The starting design is a 74-residue minibinder that lays its first and third helices against an acyl-CoA hydrolase from Halobacteria, or possibly one domain of that enzyme.

Target sequence: MRLIDSYTETSEVVMPDETNNLGRALGGWVLHRMDLGGVVAARRFAQSQVVTASIDRVDFHAPIDLGDIVVLTAYVYDVGETSMQVRVDVTAERPSEGVERDTASSHLTFVAIDDAERVQSVPELTVETAEERRLREAARNGEPAAPTQ

Starting binder sequence: SFDEDAADYLKRLIKFNVALLKRRSPDKKEEVDKLEKKANDLMKEIDEAVKKGKFDLNKKNDKYAKIAKEKVKV

Co-folded model of the target and the binder:
Amino acid sequence: MRLIDSYTETSEVVMPDETNNLGRALGGWVLHRMDLGGVVAARRFAQSQVVTASIDRVDFHAPIDLGDIVVLTAYVYDVGETSMQVRVDVTAERPSEGVERDTASSHLTFVAIDDAERVQSVPELTVETAEERRLREAARNGEPAAPTQ
Amino acid sequence: SFDEDAADYLKRLIKFNVALLKRRSPDKKEEVDKLEKKANDLMKEIDEAVKKGKFDLNKKNDKYAKIAKEKVKV
Repeated sequence: MRLIDSYTETSEVVMPDETNNLGRALGGWVLHRMDLGGVVAARRFAQSQVVTASIDRVDFHAPIDLGDIVVLTAYVYDVGETSMQVRVDVTAERPSEGVERDTASSHLTFVAIDDAERVQSVPELTVETAEERRLREAARNGEPAAPTQ
Repeated sequence: SFDEDAADYLKRLIKFNVALLKRRSPDKKEEVDKLEKKANDLMKEIDEAVKKGKFDLNKKNDKYAKIAKEKVKV
């Protein structure tokens, strides 16, 4: 399974019920979004059910506020026998400013499971293109996916 | 607070994974009970850290990742 085949992008607008009374997104909400995005990438890679085994690293770089357009990207960058390591990046744009910000990032570990919830093998990870190599190295270094020049 | 909400999410993840382990490994009760105790102890540490205003999410994530690696073997 190629790295890029697991690549997932979603976007959404932060709604009032997703913030505190000051219009700021809560930490558990941000974690939940990153976890869900990681699940999608991991399921695409494993072609099976998965479970989140651990949250290995999380960085909150900037706040996410009511009305922000939030873009989340996720992809599998390393694998074990039954496990997948996923990089997640979250950016946000405030409509009034028109500038994108890196707001959160994480590394998560997922484990593939069968219909009986037993641990199972994942496909081998293949990294074929220069873009895939850059993405893997960026994730391993705790960096966002390489920006365009 | 932001940290309280993040801590609550991590505890929910820990509880979910302990419950999963109990369901899939009914014949390994002693091993599962040991892991459950480690997970419960970590959740207490999380609660104390939040109460003291000293919650460090990545420090708790690192501790949980070690428990999670043992859990995969079960």

Along the binder's first helix, F2, D5, A6 and Y9 meet the target's L26 and the helix that follows it, while L13, F16, N17, L20 and R23 reach toward target I55, T52, V51 and E117. From the third helix, binder L57, N58, N61 and Y64 lie along the target's strand residues from S54 to F60.

All structures and changes in binding here are predicted, not measured. Every substitution is in the binder, and each trial builds on the current lead, initially the starting design.

## Trial 1

Where does the Y64L, A65R variant stand relative to the current lead?

Prediction: Far behind. Binder Y64 rests against target S54, and A65 grazes S54 and D56. With both replaced, the binder cannot be placed reliably. Losing the ring or crowding the strand with arginine could each be responsible.

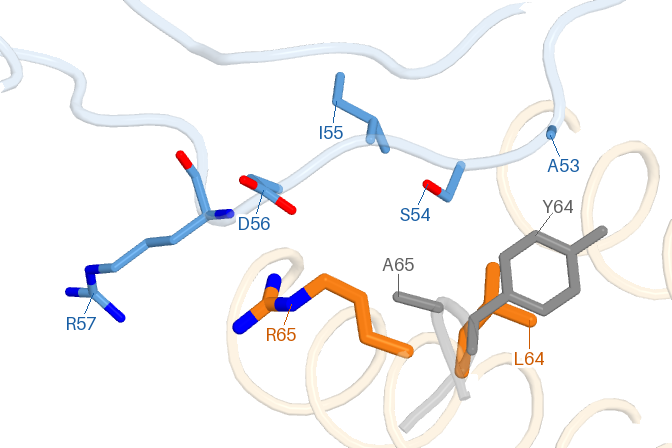
Y64L and A65R near target S54, I55 and D56, with old side chains gray, new ones orange and target residues blue. Throughout, dashed lines are the polar contacts of just the one model drawn; a bond that most other predictions lack is treated as absent in the text.

## Trial 2

Are F2V and L20A together a help, a hindrance or neither?

Prediction: A major hindrance. Binder F2 covers target L26, G27 and F60, while L20 meets V51 and E117. The variant has no dependable docked position, plausibly because it gives up nonpolar surface at both ends of the first helix.

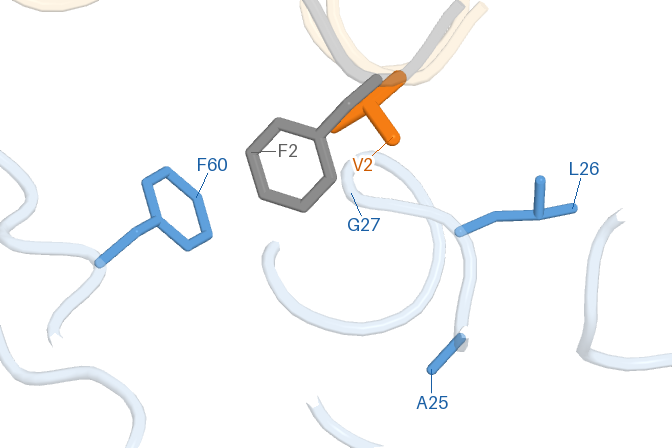
F2V beside target A25, L26, G27 and F60.

## Trial 3

Should A68G be considered a downgrade from the current lead?

Prediction: Yes, a steep one. Binder A68 only brushes target A53 and S54, yet with glycine the binder shifts. Its Y9 and N61 lose target I55, and its F16 loses V51. Glycine favors helices less than alanine, so it may loosen the scaffold.

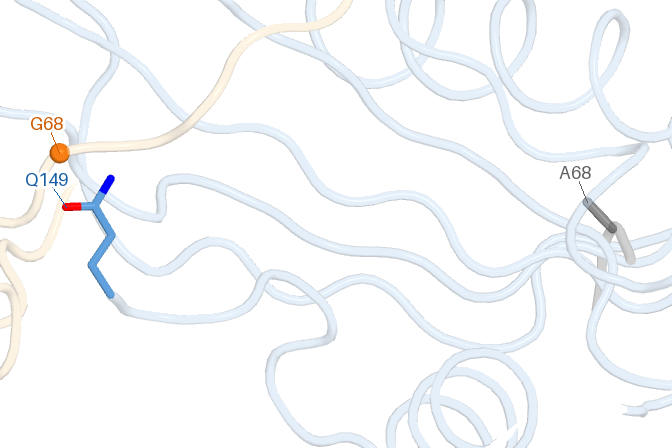
A68G with target Q149, the old binder overlaid on the new pose.

## Trial 4

Is the interaction with the target likely to be reinforced by F16K?

Prediction: No, likely left as is. Binder F16 leans on target V51, whereas lysine makes no lasting contact. The ring appears dispensable, perhaps because binder L20 also covers V51. The current lead is unchanged.

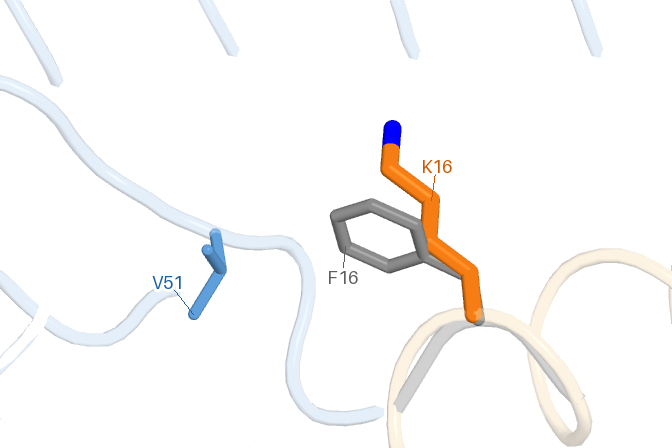
F16K beside target V51.

## Trial 5

Does N61L make the binder stick better to the target?

Prediction: Yes, binding improves. Binder N61 touches target I55, and leucine keeps that contact while adding V58. A nonpolar side chain of similar size probably suits these greasy neighbors better than an amide. N61L is carried into the current lead.

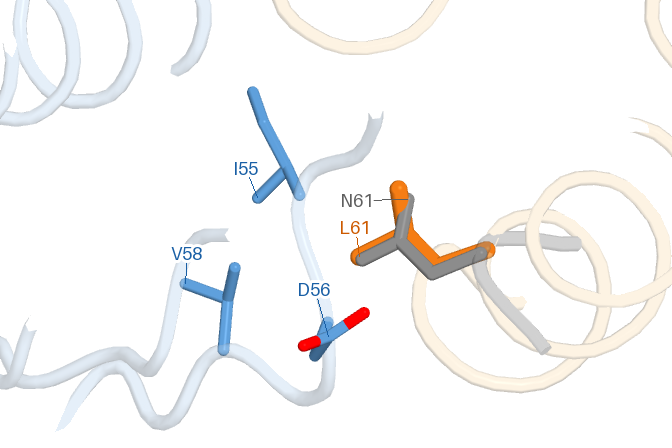
N61L beside target I55, D56 and V58.

## Trial 6

What do A6L, K54E and L61M do to binding?

Prediction: They impair it severely. Binder L6 extends from target G27 to L31 and F60, M61 keeps I55 and V58, and binder position 54 stays off the interface. However, binder D5 loses target G28 and its hydrogen bond to W29, and binder L57 loses L31. No single substitution can be blamed.

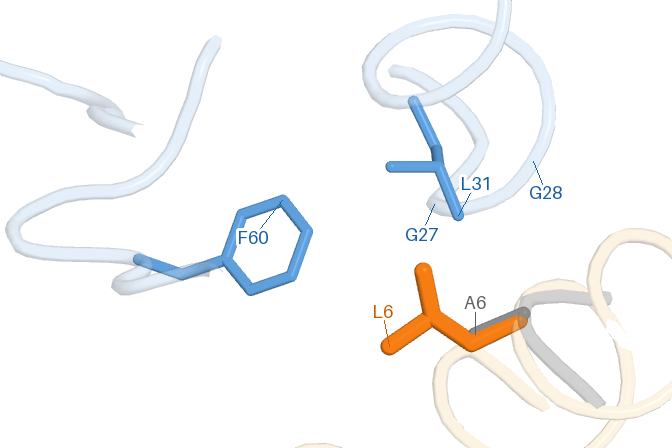
A6L beside target G27, G28, L31 and F60.

## Trial 7

How does the D5E, L61M variant compare with the current lead?

Prediction: It falls far behind. Binder D5 hydrogen-bonds to the backbone of target G28 and W29, and L61 sits against I55 and V58. The variant yields no trustworthy complex. Glutamate may be too long for that spot, though methionine, shared with the previous trial, is also suspect.

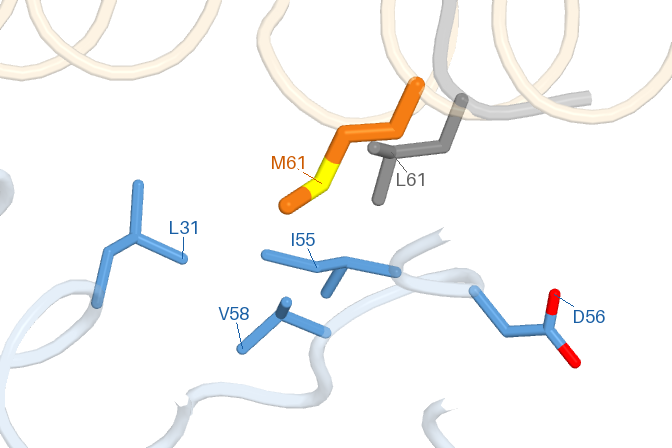
L61M beside target L31, I55, D56 and V58.

## Trial 8

What is the verdict on L61W: help, hindrance or neither?

Prediction: A serious hindrance. Leucine at binder position 61 nestles against target I55 and V58, but with tryptophan the binder's placement becomes uncertain. Both are hydrophobic, so the likely problem is a rigid double ring too bulky for the space.

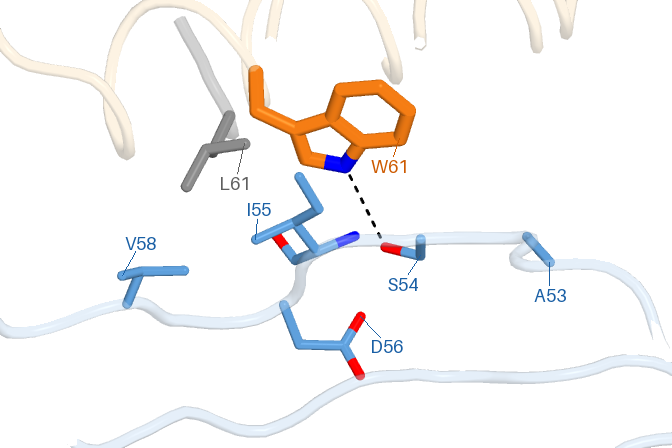
L61W beside target A53, S54, I55, D56 and V58.

## Trial 9

Is the A6L, E30K, L61S variant a downgrade?

Prediction: Yes, a downgrade. Binder S61 hydrogen-bonds to the backbone of target I55 but gives up V58. Binder L6 again adds target L31 and F60, while D5 moves toward G27 and loses its bonds to G28 and W29. Binder position 30 stays clear of the target. Reduced nonpolar contact at 61 is a plausible, unisolated cause.

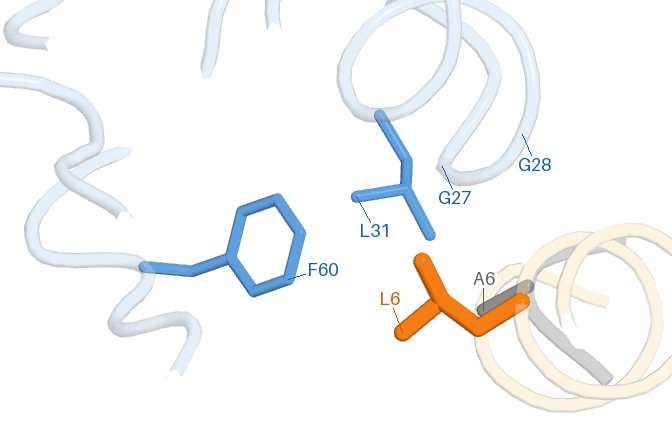
A6L with target G27, G28, L31 and F60 around it.

## Trial 10

Are L13F, N58M and K71P likely to reinforce the interaction?

Prediction: No, likely to undermine it badly. In the current lead, binder L13 meets target T52 and I55, N58 lies against R57 and bonds to the V58 backbone, and K71 skims A53. No convincing arrangement emerges for the variant. Added bulk, a missing amide and a helix-breaking proline are all possible reasons.

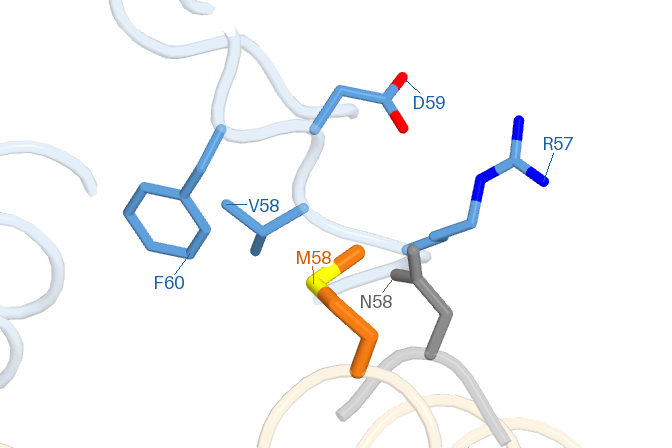
N58M beside target R57, V58, D59 and F60.

## Trial 11

Do D5M, L61I and K71W make the binder hold on better?

Prediction: No, binding is far worse. Binder M5 still touches target L26 and G28 but lacks aspartate's hydrogen bonds, I61 trades V58 for D56, and W71 makes no stable contact. Binder L13 gains target S54 and N17 gains A53, but F2 loses L26, A6 loses G27 and Y9 loses H32. The start of the first helix seems less well seated.

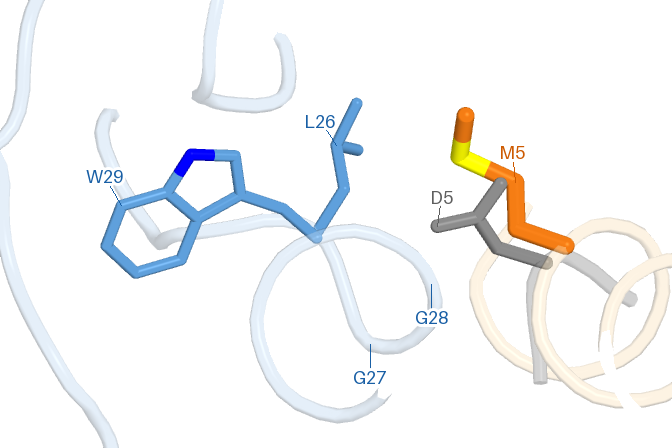
D5M beside target L26, G27, G28 and W29.

## Trial 12

What effect does D5Q have on binding?

Prediction: It impairs it greatly. Binder Q5 retains only target L26, losing G28 and the backbone hydrogen bonds, and binder A6 comes away from G27. A short, negative side chain generally suits the start of a helix like this one on the target. Glutamate, methionine and glutamine are all longer than aspartate, which suggests that length matters.

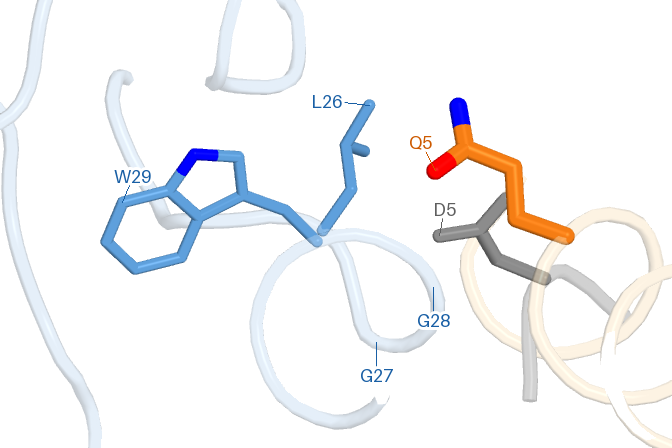
D5Q beside target L26, G27, G28 and W29.

## Trial 13

Where does A65N leave the design relative to the current lead?

Prediction: Far behind. Binder A65 grazes target D56, while asparagine forms a hydrogen bond to the I55 backbone. That gain does not explain the result. Together with the earlier A65R variant, it suggests that this position has little room beyond alanine.

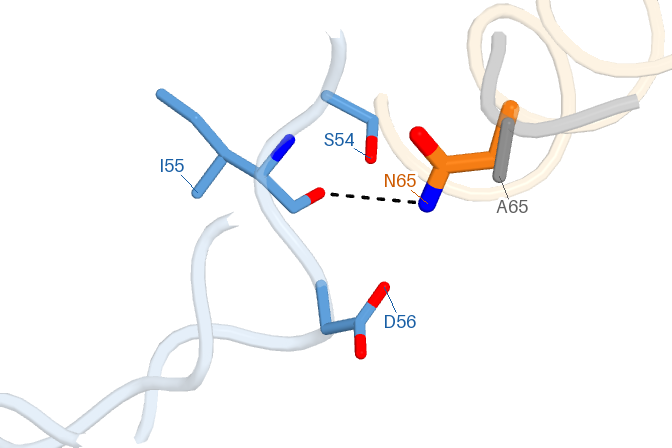
A65N beside target S54, I55 and D56.

## Trial 14

Does S1M help binding, hinder it or do neither?

Prediction: It hinders it. Binder S1 brushes target L26, whereas methionine reaches V30, F60, P63 and I64. Meanwhile binder F2 loses target L26. The new contacts may come at the cost of a well-placed neighbor.

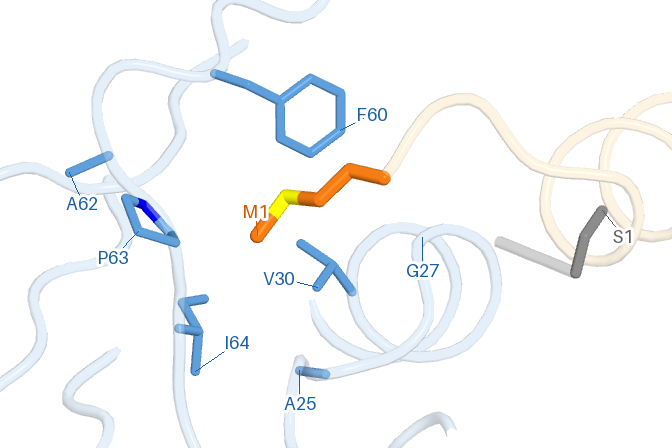
S1M near target V30, F60, P63 and I64, the old binder overlaid on the new pose.

## Trial 15

Do R12G and D62E amount to a downgrade?

Prediction: No, an upgrade. Neither binder position holds a contact with the target before or after, although binder L61 now also reaches target R57. The effect is presumably indirect, and the contacts do not show which substitution produces it. Both join N61L in the current lead.

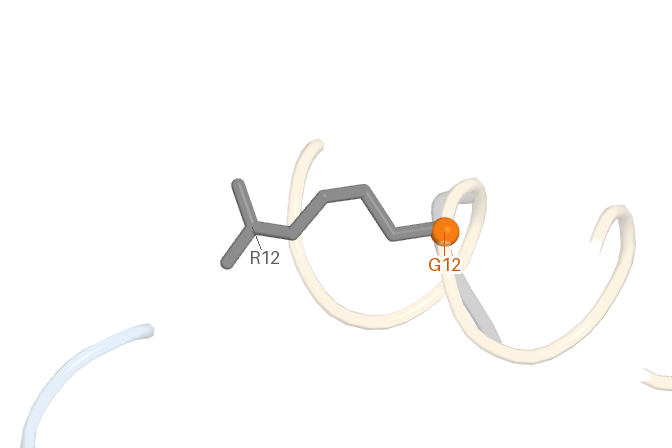
R12G, with no target residue close enough to be drawn.

## Trial 16

Is the interaction likely to be strengthened by A6V, Y9F and F16H?

Prediction: No, likely weakened. Binder F9 keeps target L31, H32, D35 and I55 but lacks the hydroxyl that bonds to D35. Binder V6 adds target L31 and F60, and H16 only skims V51. Binder F2 also loses target L26, and D5 loses G28. The missing hydroxyl is a reasonable suspect, but is not tested alone.

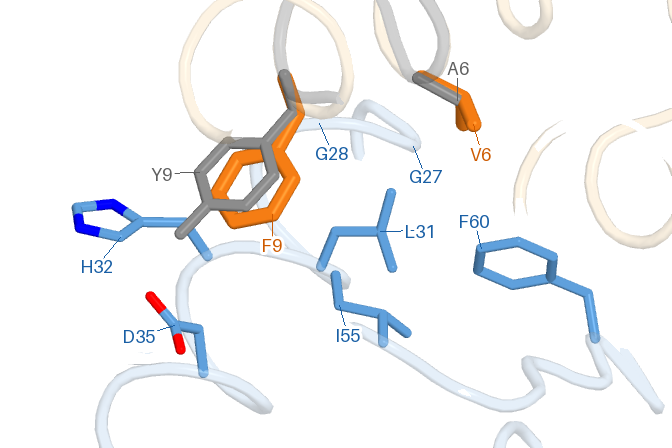
Y9F and A6V near target G27, L31, H32, D35, I55 and F60.

## Trial 17

Do A6L, F16K and K71M make the binder stick better?

Prediction: Yes, binding improves. Binder L6 spans target G27, L31 and F60, while K16 and M71 give up V51 and A53. Binder N17 gains a hydrogen bond to the target's A53 backbone, and D5 exchanges its G28 and W29 bonds for contact with G27. Leucine may fill a nonpolar gap, but A6L also appears in two variants that fare worse, so the credit belongs to the combination. All three enter the current lead.

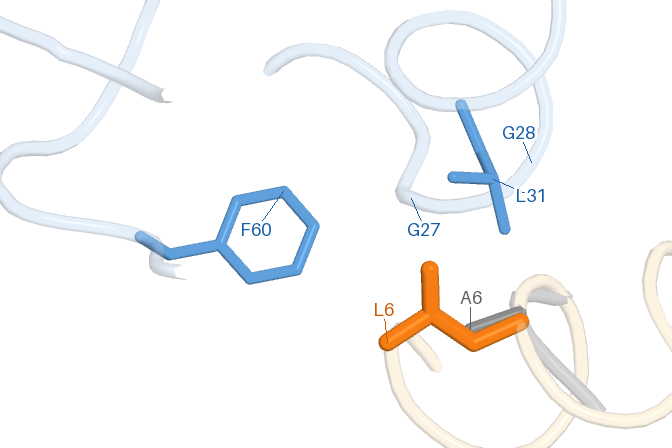
A6L shown against target G27, G28, L31 and F60.

## Trial 18

What do L13F, R23Y and A68M mean for binding?

Prediction: They impair it sharply. Binder F13 keeps target T52 and I55, and M68 only grazes A53, but Y23 forfeits arginine's salt bridge to E117. Binder N17 also loses its bonds to target T52 and A53, and L20 loses V51. This end of the helix appears to loosen, whether from the lost charge or the added bulk.

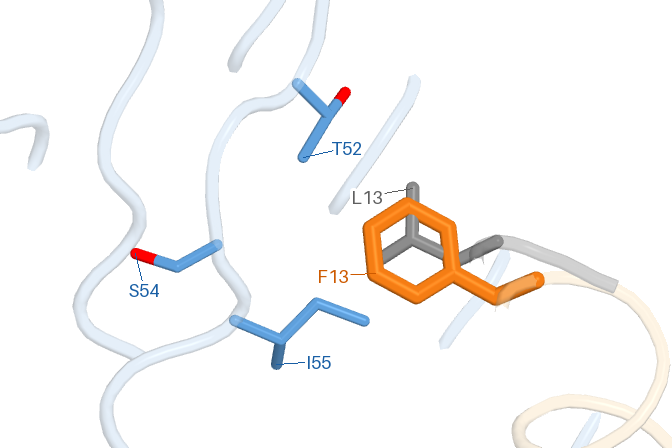
L13F beside target T52, S54 and I55.

## The final design

The best design overall comes from trial 17 and carries A6L, R12G, F16K, N61L, D62E and K71M. It is predicted to bind far better than the starting design, with a confidently modelled interface. Binder R24 also meets target E117, V72 touches V111, and Y64 hydrogen-bonds to the A53 backbone.

Final binder sequence: SFDEDLADYLKGLIKKNVALLKRRSPDKKEEVDKLEKKANDLMKEIDEAVKKGKFDLNKKLEKYAKIAKEMVKV

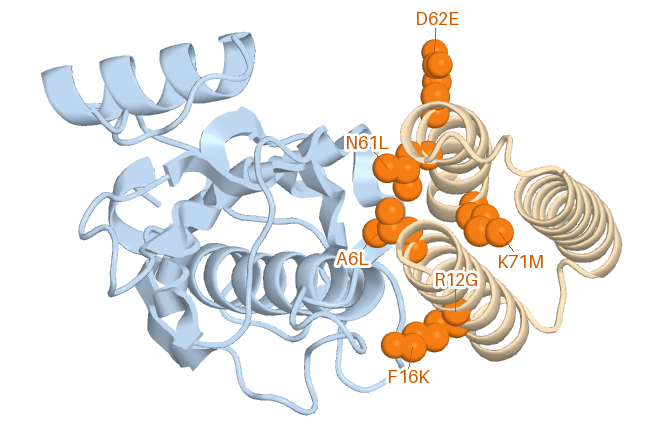
The final complex, with the target pale blue, the binder pale orange and side chains that differ from the start as orange spheres.

## What this target wants

The predictions favor nonpolar cover over the target's L26, G27, L31 and F60, supplied by binder F2 and, in the right combination, L6. Along the strand, they favor moderately sized hydrophobic side chains: binder L13 at target T52 and I55, L20 at V51, and L61 at I55 and V58. Leucine at 61 is the only substitution predicted to help on its own.

The favored design also keeps its polar partners: binder Y9 to target D35, R23 to E117, and N17, N58 and Y64 to the strand's backbone. Their individual worth is not isolated. Binder position 5 does best with aspartate, even though its original hydrogen bonds are gone by the end. Alanine is favored at binder positions 65 and 68, while 16 can do without its ring.

The predictions argue against longer side chains at binder position 5, methionine at 1, tryptophan at 61, larger residues at 65 and glycine at 68. Phenylalanine at 13 and methionine at 61 appear only in combinations that fare poorly. An added contact alone is no assurance of better predicted binding.